The site on the Rho-binding antiterminator from Gammaproteobacteria poses a mixed chemical problem. A helix displays greasy side chains right beside glutamates, and the neighbouring strands add more acids and backbone groups able to hydrogen bond. A binder has to cover the hydrophobic surface without leaving those polar groups stripped of water and short of partners.

The target sequence was: MKAYKPIPCMLHEQYEFAALKMRYIELVWLDEGGTERSIKVKPIDLFAKQGAEYLKGKTPAGEICLLRLDQIKSPVWAESGEPLLGSRD

The starting binder was an antibody Fv: VH: EVQLQQSGTVLARPGTSVKMSCKASGYTFTNYQMHWVKQRPGQGLEWIGSIFLGLRFANYKQKFKGKAKLTAVTSASTAYMEVNSLTNEDSAVYYCTRLPDSYDKAYWGQGTLVTVSA VL: DIQMTQTTSSLSASLGDRVTIGCRASQDNGHAVNWYQQKPDGAVRLLIYYTDKLQSGVPSRFSGSGSGTHFSLTISNLEQEDIGTYFCHQHLVRNVTFGSGTKLEIK

Every structure and outcome here was computed, and none was measured. Binder residues carry H: or L: for the heavy or light chain, numbered sequentially along each chain, and target residues have no prefix.

In the starting model, H:F52, H:L55 and H:F57 gathered around F17 and L20 on the helix, while H:Q33 hydrogen bonded to E13 and E16. The light chain reached across to the strand running from D45 to A48.

Swapped into the starting design, the first mutation, L:A32F, was predicted to impair binding severely. The alanine in CDR-L1 had rested against A48, and their backbones had shared a hydrogen bond. The phenylalanine candidate could not be placed reliably on the target, perhaps because so close an approach left no room for a ring.

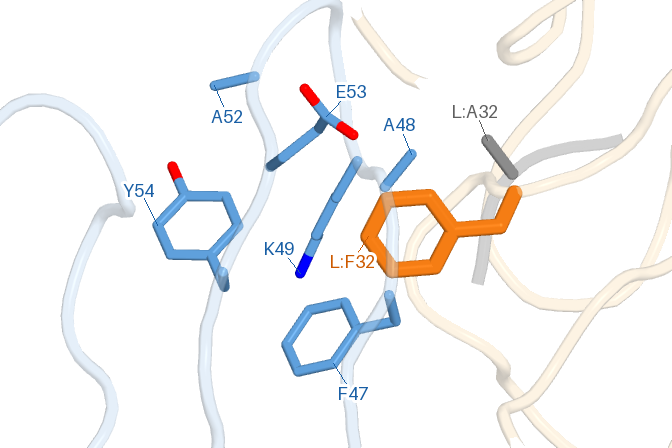
L:A32F overlaid on the earlier pose near F47, A48, K49 and E53, with the old side chain gray, the new one orange and target residues blue. Dashes in these pictures mark polar contacts in a single prediction; only those that persist from model to model count as bonds in the text.

What H:Y103H did to predicted binding was leave it about as it was. The tyrosine in CDR-H3 had no consistent partner, whereas histidine touched C9. That contact brought no clear benefit, and the starting design was kept.

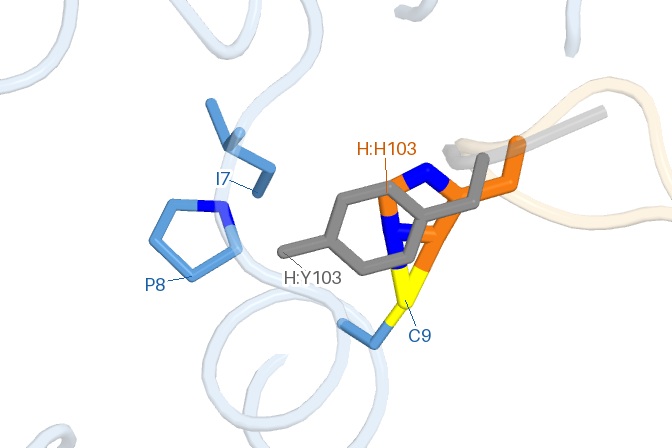
H:Y103H beside target residues I7, P8 and C9.

As a variant of the starting design, the candidate combining H:S102D, L:G30W, L:L92K and L:V93N was computed to be a far weaker binder. Beforehand, H:S102 had hydrogen bonded to E53, L:G30 had grazed the strand, L:L92 had leaned on D45, and L:V93 had nestled between helix and strand. No dependable pose emerged afterward. An acid near E53 and a polar amide in the valine's niche were both plausible liabilities, but the four effects could not be separated.

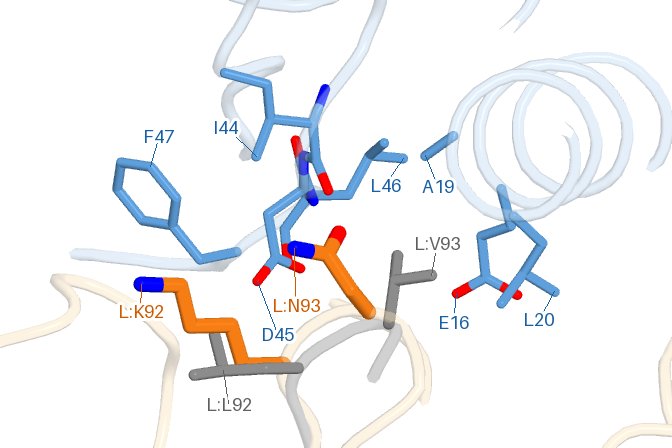
L:V93N and L:L92K overlaid on the earlier pose, with E16, A19, L20, D45 and L46.

The model estimated that H:D101P boosted binding. The aspartate in CDR-H3 had lain against target H12, with its negative charge close to that of E13. Proline kept the H12 contact and also reached E16, while H:Y32 picked up M10 and H:S102 lost its hydrogen bond to E53. Relief of charge repulsion was the likeliest explanation, though proline may also have stiffened the loop. This candidate became the best design so far.

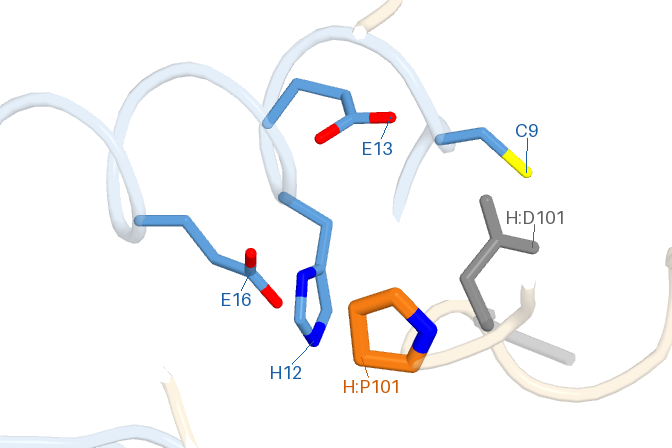
H:D101P among target residues C9, H12, E13 and E16.

The H:S102R mutant was expected to bind less avidly than that proline design. Serine had been touching C9 and H12, whereas arginine kept H12, left C9 and formed a salt bridge with E53. Across the interface, L:L92 came away from D45. An exposed salt bridge often earns little once the shedding of water is paid for, and this one apparently did not cover the lost packing.

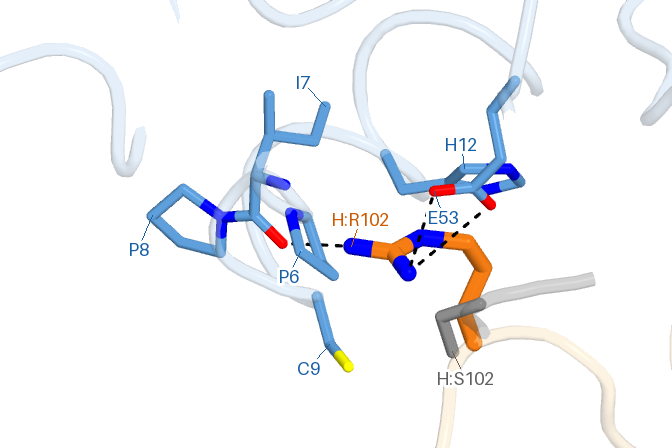
H:S102R with target residues P6, C9, H12 and E53.

Introduced together into the best design so far, H:Q33N, H:S102D, H:Y103G and L:A32E sharply impaired predicted binding. The old residues had supplied hydrogen bonds to E13 and E16, contacts with C9, H12 and P6, and the backbone link to A48. The candidate had no trustworthy pose, so the cause stayed uncertain, although shortening a hydrogen bond donor and adding two acids against an acidic surface could both have hurt.

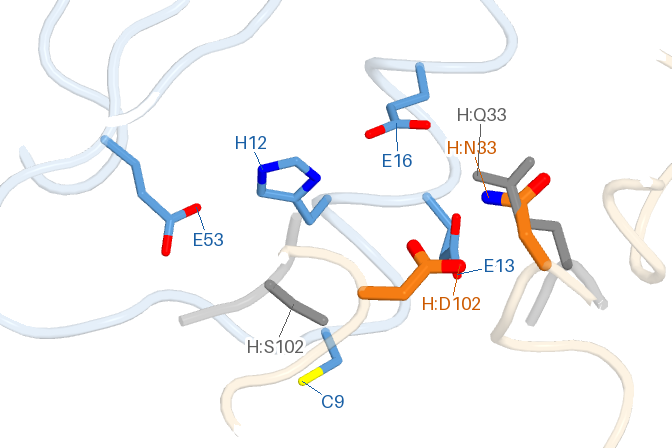
H:Q33N and H:S102D overlaid on the earlier pose, with target residues C9, H12, E13, E16 and E53.

The computed effect of H:F52L was to weaken binding. The phenylalanine in CDR-H2 had spanned E16, F17 and L20, but leucine met only E13 and F17. Nearby, H:Q33 lost its hydrogen bonds to E13, and H:Y32 left M10. Being hydrophobic was apparently not enough here, and the broad, flat ring may have helped seat its neighbours too.

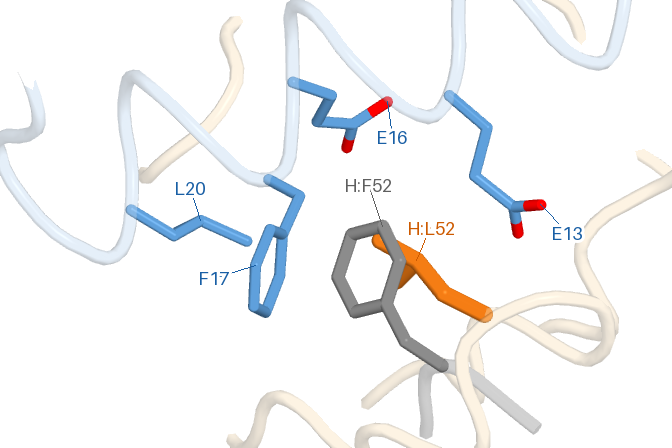
H:F52L against E13, E16, F17 and L20.

As a variant of the best design so far, L:V93S was predicted to be a much weaker binder. This valine in CDR-L3 had contacted E16, A19, L20, D45 and L46, with a backbone hydrogen bond to D45. With serine, no convincing arrangement of the complex remained. Because the mutation came alone, it suggested that the junction of helix and strand needed a nonpolar filling that a small hydroxyl side chain could not provide.

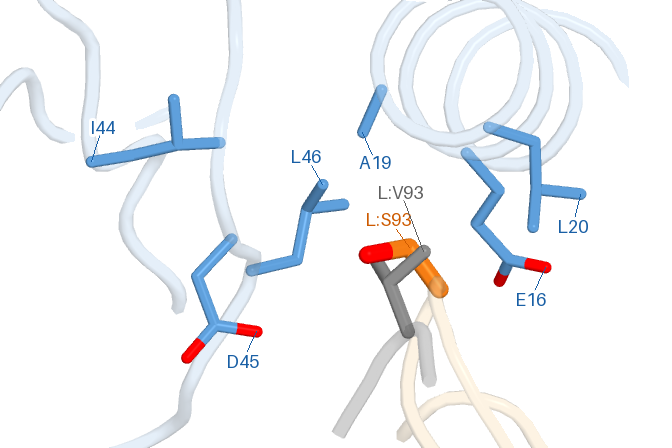
L:V93S surrounded by E16, A19, L20, I44, D45 and L46.

The model estimated that L:A32K diminished binding. Lysine still touched A48, and it gained a hydrogen bond to target H12 and a salt bridge with E53. However, alanine's backbone bond to A48 disappeared, L:H31 left F47, L:Y50 left A48, and H:Q33 lost a hydrogen bond to E13. Accommodating the long side chain seemed to cost more than its new partners repaid.

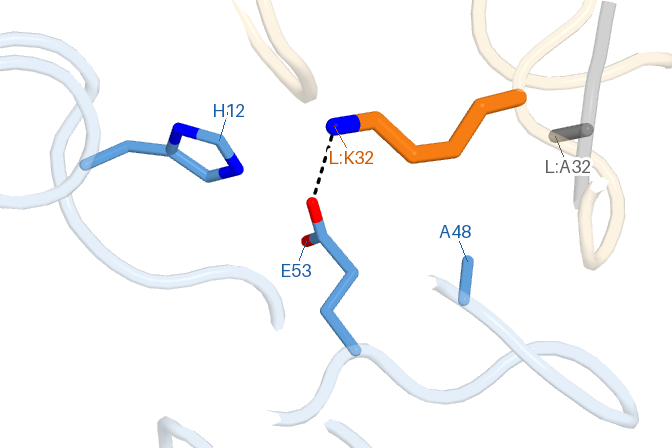
L:A32K with target residues H12, A48 and E53, the old binder overlaid on the new pose.

The L:A32S mutant was expected to bind more avidly than the best design so far. Serine preserved alanine's packing and backbone bond with A48, then added a hydrogen bond from its side chain to the A48 backbone. Unlike phenylalanine or lysine, it was presumably small enough to leave the close approach intact. It was carried forward alongside H:D101P.

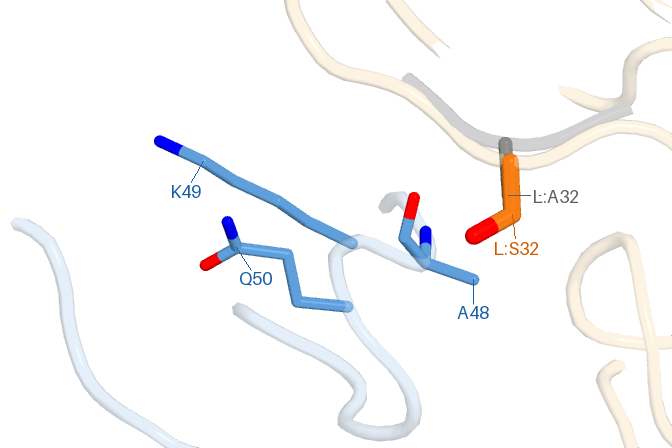
L:A32S beside A48, K49 and Q50.

Swapped into this updated design, H:N31Y, H:Q33Y, H:P101L and L:L92H were predicted to impair binding greatly. H:Y31 still met M10, and H:L101 touched E13 as well as H12. H:Y33, however, lay against E13 and E16 without glutamine's hydrogen bonds, and L:H92 gave up D45 for a glancing contact with E16. H:F52 also lost E16 and L20, and gains such as a bond from L:H31 to D45 did not compensate. Covering two acids without satisfying them may have been costly, though no single mutation could be blamed.

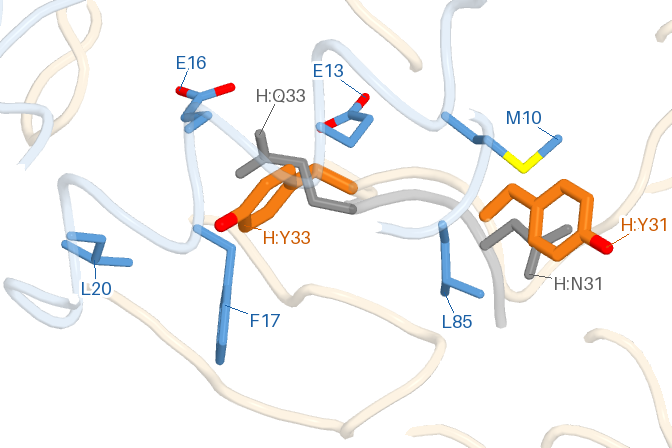
H:Q33Y and H:N31Y with M10, E13, E16, F17 and L20.

What H:F52W did to modelled binding was weaken it. Phenylalanine in the best design so far touched E13, E16, F17 and L20, and tryptophan retained all but E13. That small difference explained the result only partly. With both leucine and tryptophan falling short, this surface appeared to select for phenylalanine's particular size and shape.

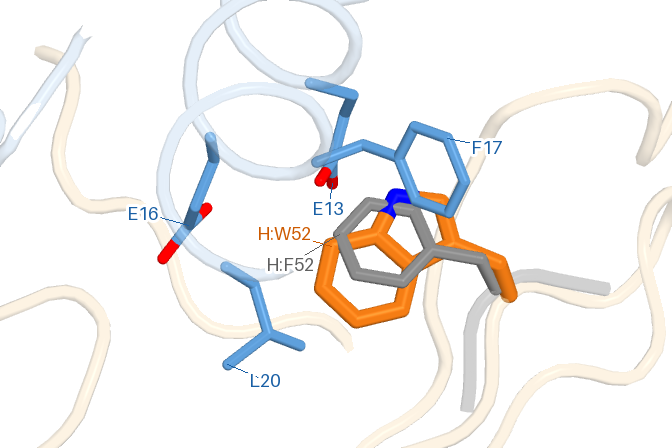
H:F52W against E13, E16, F17 and L20.

As a variant of the best design so far, the candidate carrying H:N31H, H:L55N, H:S102R and L:G30F was predicted to be a stronger binder. H:H31 and H:N55 kept their predecessors' contacts with M10 and F17. L:F30 settled against F47 and K49, where glycine had only skimmed the strand, although L:H31 left F47 and L:Y50 left G51. H:S102 had by then regained its hydrogen bond to E53, and arginine exchanged it for contacts with C9 and H12 and a salt bridge to E13.

Arginine alone had lowered predicted binding in an earlier background, where it paired with E53. Its different partner may have mattered here, or the new phenylalanine may have supplied the gain, but neither was isolated. All four mutations were carried forward.

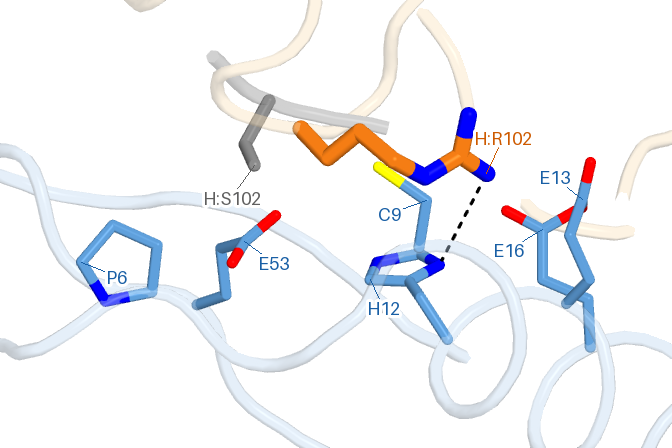
H:S102R with target residues C9, H12, E13, E16 and E53.

The model estimated that H:G54R left binding essentially unchanged. Glycine in CDR-H2 had made no lasting contact, while arginine reached Q14 and formed a salt bridge with D89, and L:R94 gained a bond to the L20 backbone. D89 was the last residue of the target chain, and a possibly mobile end may have offered little to hold. The mutation was not kept.

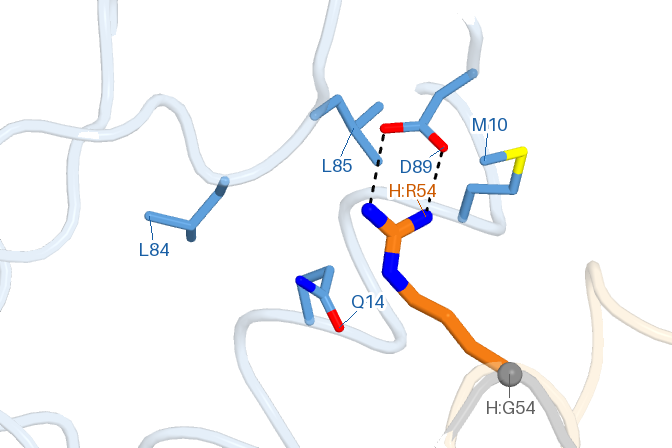
H:G54R near M10, Q14, L84, L85 and D89.

The L:L92N mutant was expected to bind less tightly than the best design so far. Leucine in CDR-L3 had rested on D45, which asparagine scarcely reached. L:S32 lost its packing and side-chain bond with A48, and H:F52 lost E13, although H:R102 gained a salt bridge to E53. Even beside an acid, leucine's nonpolar bulk seemed to help hold the light chain against the strand.

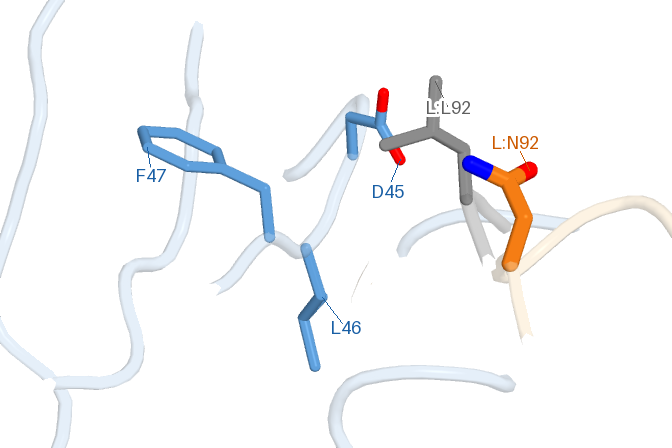
L:L92N beside D45, L46 and F47.

The best design overall therefore carried H:N31H, H:L55N, H:D101P, H:S102R, L:G30F and L:A32S. It was predicted to bind far better than the start, with a confidently modelled interface.

Its sequence was: VH: EVQLQQSGTVLARPGTSVKMSCKASGYTFTHYQMHWVKQRPGQGLEWIGSIFLGNRFANYKQKFKGKAKLTAVTSASTAYMEVNSLTNEDSAVYYCTRLPPRYDKAYWGQGTLVTVSA VL: DIQMTQTTSSLSASLGDRVTIGCRASQDNFHSVNWYQQKPDGAVRLLIYYTDKLQSGVPSRFSGSGSGTHFSLTISNLEQEDIGTYFCHQHLVRNVTFGSGTKLEIK

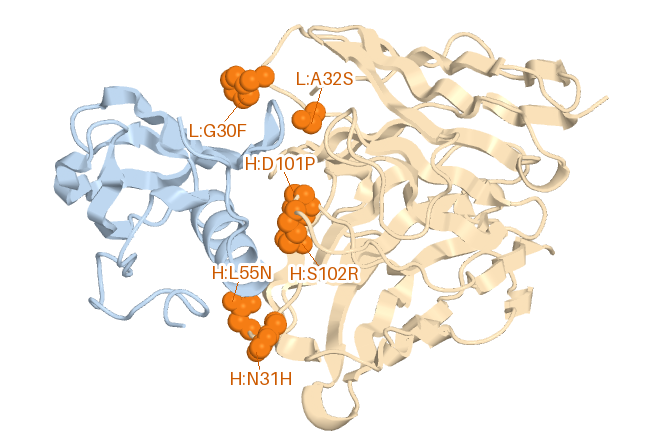
The whole final complex, with the target pale blue, the binder pale orange and side chains that differ from the start as orange spheres.

On the helix, the predictions favored phenylalanine at H:52, accompanied by H:F57 over F17 and L20, and a glutamine at H:33 that could hydrogen bond to E13 and E16, though that position was only changed in combinations. Next to those acids, they preferred neutral proline to aspartate at H:101. Toward the strand, they favored valine at L:93, leucine at L:92 and a small serine at L:32 that bonded to the A48 backbone. Phenylalanine at L:30 and arginine at H:102 were supported only as part of a group.

The predictions argued against negative charge near the glutamates, bulky residues at L:32 and polar replacements at L:92 or L:93. A new salt bridge never improved predicted binding as the product of a single mutation, so the favored route was to preserve close packing and backbone hydrogen bonds, and add polar contacts where they fitted around them.